# Substitutions in a nanobody directed at the sulfur reduction protein DsrE

The starting design is a 126-residue nanobody (VHH) that sits against the bacterial sulfur reduction protein DsrE using all three complementarity-determining regions (CDRs). All structures and binding outcomes described here are computed, not measured.

Target sequence: MRVLFVVSSNPFSKDYTTIFNLVKELVKRGEVIIFFTGNGAYYTIRPETEELNKLGARLLYCAHSAHQRGIKETLPFFESSSTYNLSRIMLECQKVLSFN

Starting design: EVQLLESGGGEVQPGGSLRLSCAASGFTFSDYYMSWYRQAPGKQREWVSTINTNGYPYYAESVKGRFTISRDNAKNTLYLQMSSLRAEDTAVYYCAAGDAFNIYFRYDNEESMDYWGQGTLVTVKP

Modelled complex:
């Protein structure tokens, strides 16, 4: 089973604990992809996100969203992507969870 | 033409060290995850280590703390520094490359690799 998280809420929202606990359980059952876009791009410079990578989630972000927010260099385990690729990812995932 | 050419294999005593290299050509090296796999005689090929395009490393549990993967994107070269070698590390070591733009890429999954080298033999004496 492949699960996609679309995260546009910022790192100071209350969503991170929920995202972390869900990912911790879901990686045991299949592939987890997290796509950070909008204000979620700020997660790409937050050191605590390394724990998501260690759990086995693939961490993607919208390059345009990061650029608009002045993010010049992300943490090294984030992979640059686009909203076009997001639409293609959504077609291949069995579950999509949105955090706004 | 894509080429991955491994070197640096040889014989070593237990507890010894070796550094493997993989020279890459024919593709945009910086767009690829680079991996080491190994195959011992009579066994299936197993994942050893992967390094992402930004230099972030992943390791199999059996080699954590003993092996260090690195890359030099300017030289199109992948490295594996092996330390504290044991008899069970004896294998043919393969360089492999997987496209980082593949959204289904898994860093420890052999099926994610597009290109493979021919391998270099590492022998750790009993």

In CDR1, binder Y33 lies against target E79 and hydrogen-bonds to it. In CDR2, binder N52 and N54 bond to the backbone of target P76. Binder Y56 rests on target P76 and F77 and bonds to E50 and N53, while binder Y58 also bonds to N53. In CDR3, the backbones of binder A100, N102 and I103 hydrogen-bond to target R58. Binder I103 also meets target I89, binder Y104 meets target R2 and E92, and binder R106 meets target E31.

Each candidate is made from the working design, the best so far, which is initially the starting design. Substitutions always refer to the binder.

1. The Y56->F variant is predicted to bind worse. Phenylalanine keeps the ring that covers target P76 and F77 but lacks the hydroxyl that bonds to E50 and N53. The variant cannot be placed reliably, so the importance of those bonds is an inference.

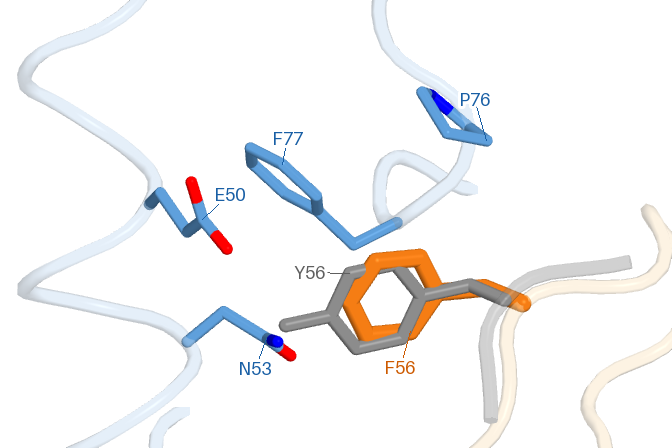
Y56->F beside target E50, N53, P76 and F77, with the old side chain gray, the new one orange and target residues blue. Here and below, any dashes link polar atoms that lie close in one sampled model; only those that persist from model to model count as bonds in the text.

2. Y58->I + Y104->T is a predicted loss for binding. Two aromatic rings go, along with the hydroxyls able to bond to target N53 and E92. No dependable complex emerges, and the two effects cannot be separated.

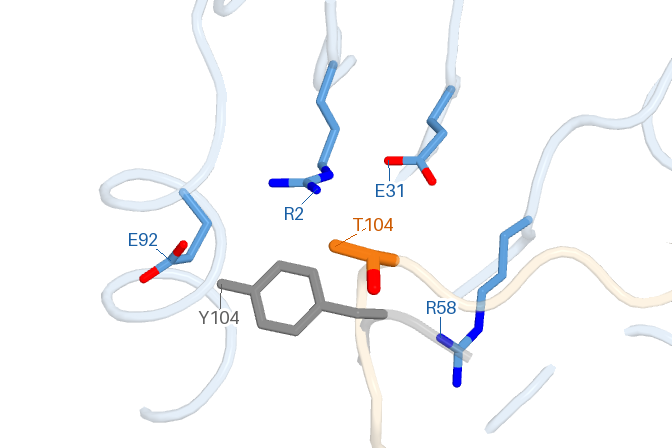
Y104->T with target R2, E31, R58 and E92.

3. The modelled effect of Y56->L + I103->R, judged against the working design, is a reduction in binding. Leucine cannot bond to target E50 or N53, and arginine brings charge to a position facing hydrophobic target I89. Either could hurt, but the variant's placement is uncertain.

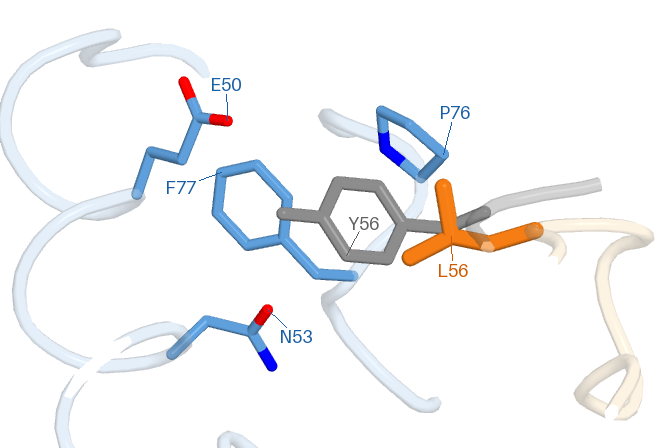
Y56->L with target E50, N53, P76 and F77.

4. The prediction for Y58->F is a probable loss in affinity. The tyrosine touches and hydrogen-bonds to target N53, whereas the variant has no well-defined binding mode. Since only the hydroxyl is removed, that bond appears to help hold CDR2 in place.

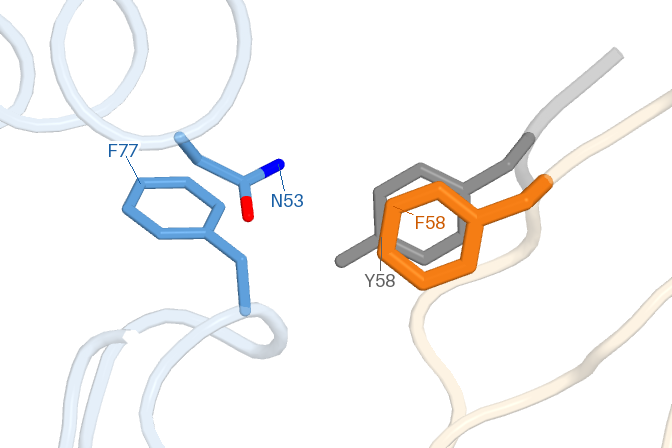
Y58->F with target N53 and F77.

5. Introducing Y33->N + Y56->F decreases predicted affinity. The ring against target E79 gives way to a short amide, and the hydroxyl serving target E50 and N53 is again absent. The new contacts are unresolved, and because Y56->F is unfavorable alone, little can be concluded about Y33->N.

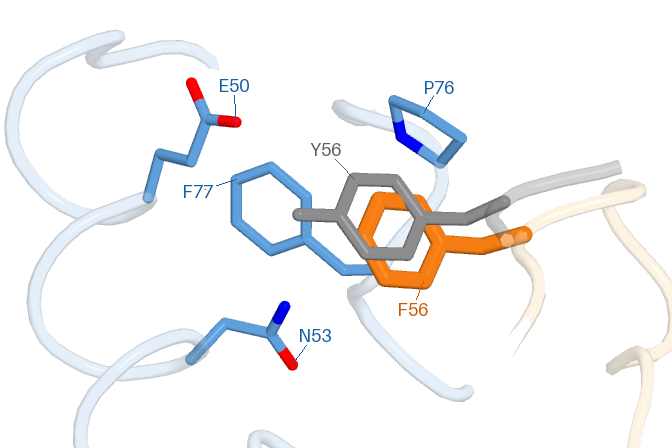
Y56->F with target E50, N53, P76 and F77.

6. With Y33->W + F105->Y in place, the binder is expected to bind better. Tryptophan preserves both the contact and the hydrogen bond with target E79. Binder position 105, which only grazes target R58 as phenylalanine, bonds to it through the backbone as tyrosine. CDR3 may be better seated, although neither substitution can be credited alone. This candidate becomes the working design.

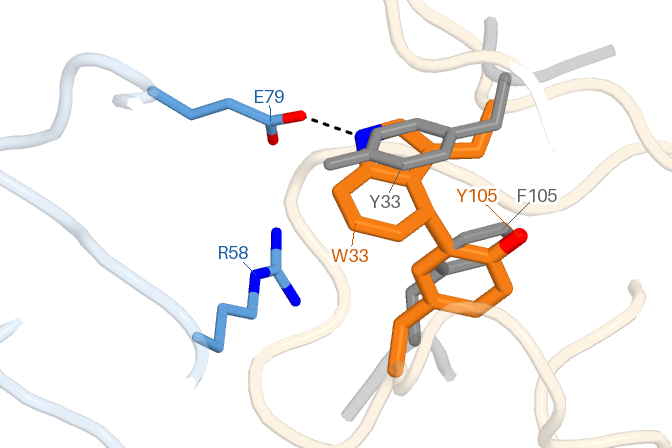
Y33->W + F105->Y with target R58 and E79.

7. The Y105->E variant is predicted to bind worse. Glutamate forms a salt bridge with target R2 but approaches the like charge of target E31. The backbone bonds from binder positions 100, 102 and 105 to target R58 disappear, suggesting that the new ion pair does not repay the disturbance to the loop.

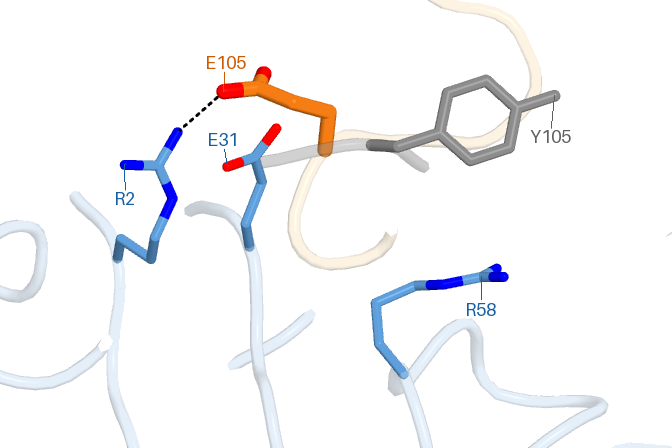
Y105->E with target R2, E31 and R58.

8. Y104->F is a computed gain for binding. The hydrogen bond to target E92 goes, but the ring stays against R2 and E92 and now also reaches target E31, I33 and C93. Removing the hydroxyl seems to let it settle more fully onto this partly nonpolar surface. Elsewhere, binder Y107 gains a bond to the backbone of target K54, and binder W33 loses its bond to target E79. The substitution is carried forward.

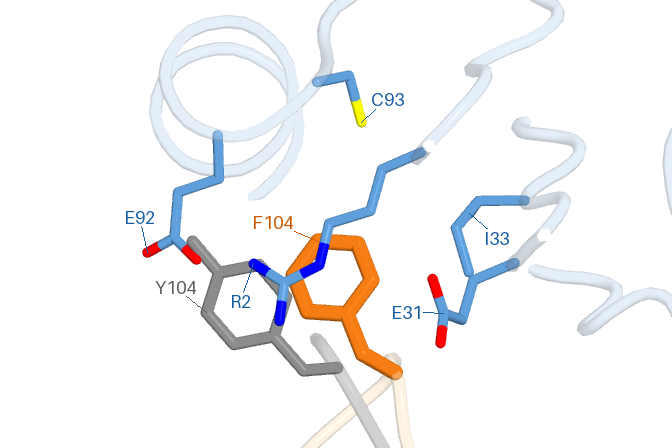
Y104->F with target R2, E31, I33, E92 and C93.

9. Relative to the working design, the predicted effect of W33->Y + Y105->A is weaker binding. Binder W33 by now leans on target R58, while tyrosine there finds no lasting contact. Alanine at 105 only brushes R58, without the backbone bond. Binder I103 gains contact with R58, but binder Y107 loses its bond to target K54. The larger aromatics may support the loops, though their separate roles are unclear.

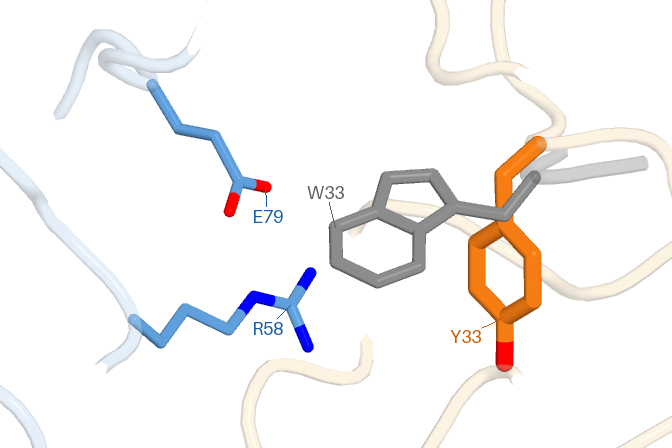
W33->Y with target R58 and E79.

10. For N102->W, the prediction is a large loss in affinity. The backbone bond to target R58 vanishes, and tryptophan finds no stable partner. Binder N54, I103 and F104 lose packing against target P76, I33 and E31, respectively. New contacts, from binder W33 and N52 to target E79 and from binder F101 to target N85, do not compensate. The bulky ring plausibly shifts the wider interface.

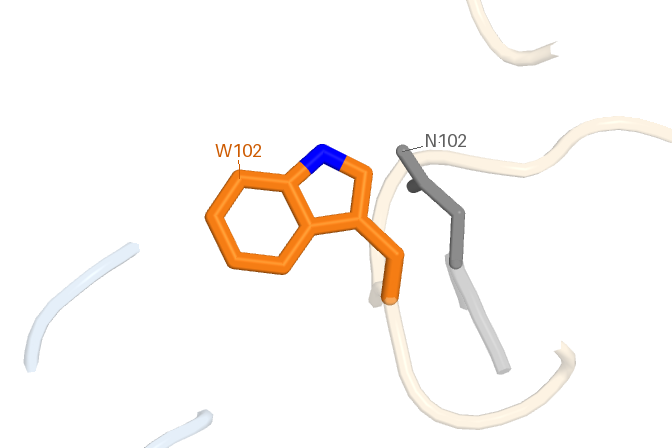
N102->W, with no target residue near enough to be drawn.

11. Introducing W33->Q + F104->E sharply decreases predicted affinity. Glutamine gives up the contact with target R58 and only skims E79. Glutamate trades the ring's broad packing for a salt bridge with target R2, close to negatively charged target E92. Binder I103 and Y105 lose their backbone bonds to R58, and I103 leaves target L60 for R2 and E92. As in candidate 7, pairing with R2 coincides with a disrupted hold on R58.

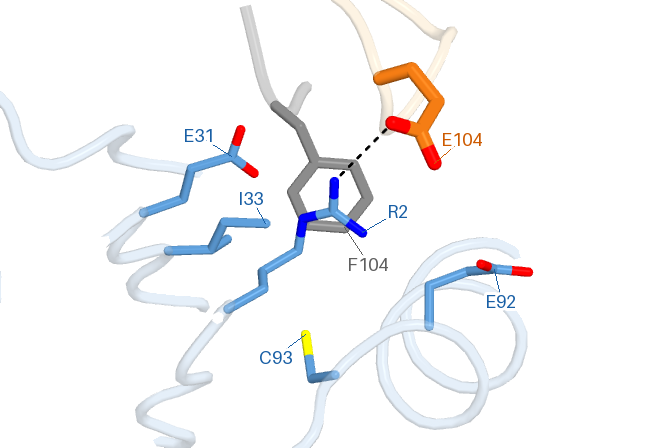
F104->E with target R2, E31, I33, E92 and C93.

12. With F101->S + I103->V in place, the binder is expected to bind better. Binder position 101 has no persistent target contact before or after. Valine, like isoleucine, nestles against target I33, L60 and I89 and keeps the backbone bond to R58. The contacts therefore do not explain the gain. Both substitutions enter the working design.

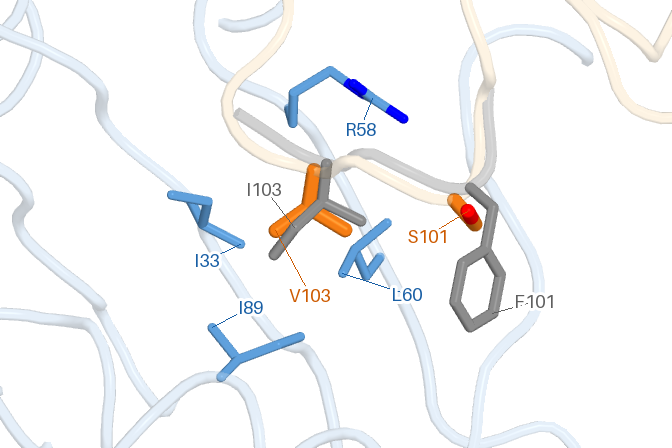
F101->S + I103->V with target I33, R58, L60 and I89.

13. The Y56->R variant is predicted to bind far worse. Arginine could in principle pair with target E50, but it replaces a tyrosine that already bonds there while covering target P76 and F77. No trustworthy placement results. Together with candidate 1, this suggests that the site favors ring and hydroxyl combined.

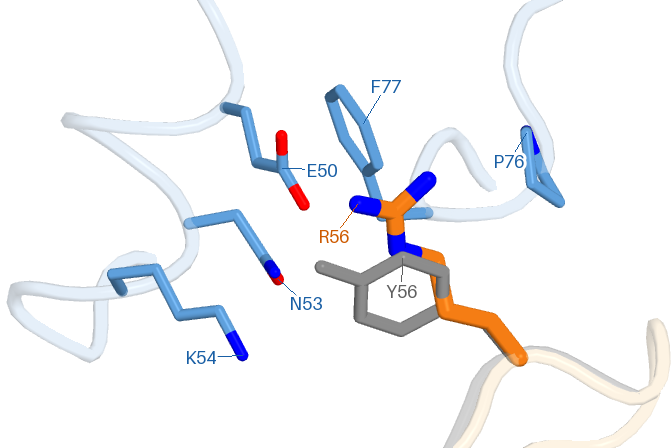
Y56->R, overlaid on the earlier design's pose, with target E50, N53, K54, P76 and F77.

14. N52->T + V103->S is a large predicted loss for binding. Threonine drops the bond to the backbone of target P76, and nearby binder N54 loses its packing against P76 and its bond to the backbone of target F78. Serine retains target R58 and I89 but no longer reaches I33 or L60, consistent with a small polar group suiting that hydrophobic patch poorly. Either loop could account for the decline.

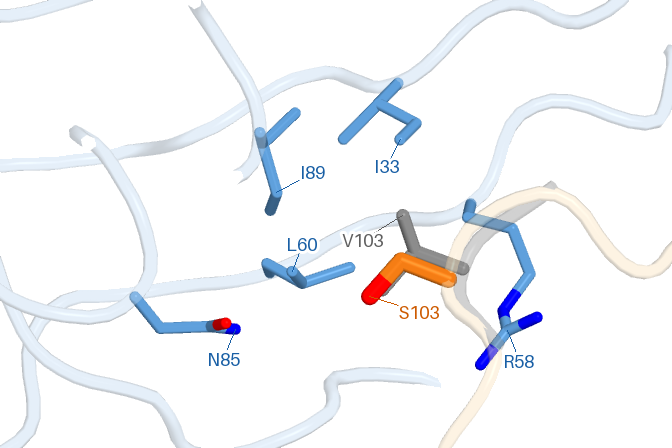
V103->S with target I33, R58, L60, N85 and I89.

15. The computed effect of N54->F + A100->D, against the working design, is a large reduction in binding. Phenylalanine cannot reproduce the amide's bonds to the backbone of target P76 and F78. Aspartate adds bulk and charge where the binder backbone meets target R58. The complex is too uncertain to show which matters more.

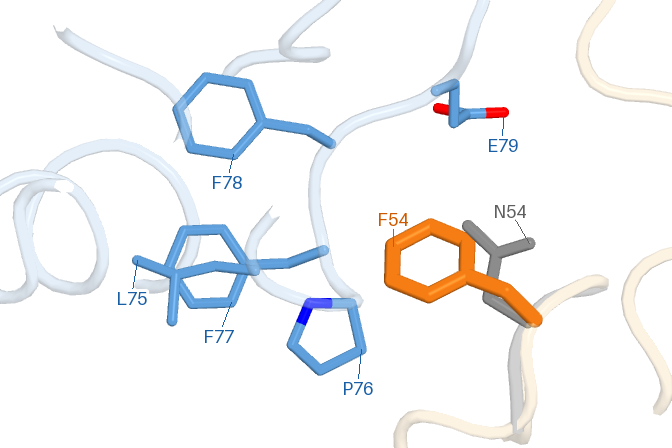
N54->F, overlaid on the earlier design's pose, with target L75, P76, F77, F78 and E79.

16. The prediction for W33->D + Y56->N is a steep loss in affinity. Short polar side chains replace the rings lying against target R58 and against target P76 and F77, and asparagine may not reach target E50. Lost packing is a likely cause, although the variant cannot be positioned with confidence.

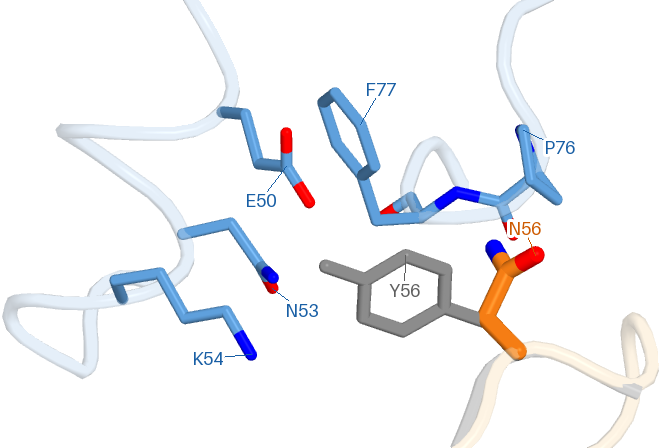
Y56->N, overlaid on the earlier design's pose, with target E50, N53, K54, P76 and F77.

The best design overall is candidate 12, which carries Y33->W + F101->S + I103->V + Y104->F + F105->Y. It is predicted to bind far better than the starting design, and its interface is modelled with confidence.

Final design: EVQLLESGGGEVQPGGSLRLSCAASGFTFSDYWMSWYRQAPGKQREWVSTINTNGYPYYAESVKGRFTISRDNAKNTLYLQMSSLRAEDTAVYYCAAGDASNVFYRYDNEESMDYWGQGTLVTVKP

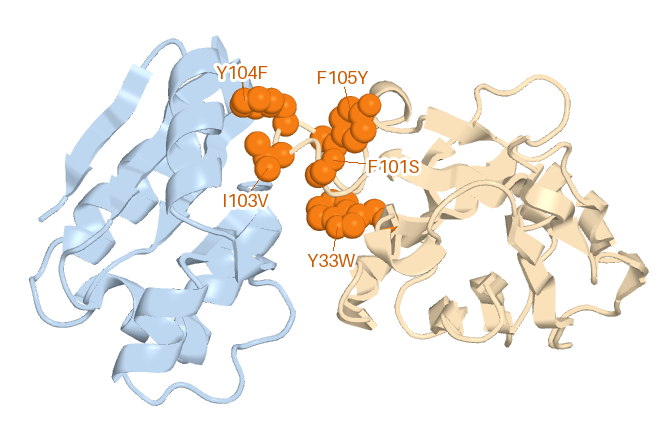
The whole final complex, with the target pale blue, the binder pale orange and the side chains that differ from the start as orange spheres.

The predictions favor a binder whose CDR3 backbone engages target R58 from positions 100, 102, 103 and 105, with binder Y107 bonding to the backbone of target K54. They favor an aliphatic residue such as valine at binder 103, facing target I33, L60 and I89, and phenylalanine over tyrosine at binder 104. Binder W33, S101, V103 and Y105 all belong to the best design, though each arrives in a paired substitution. In CDR2, the preferred residues are tyrosines at 56 and 58, with hydroxyls for target E50 and N53, and, on evidence from pairs only, asparagines at 52 and 54 for the target backbone around P76. The predictions argue against removing those hydrogen-bonding groups, placing tryptophan at binder 102, making binder 103 polar, or putting an acid at binder 104 or 105, where target R2 is flanked by E31 and E92.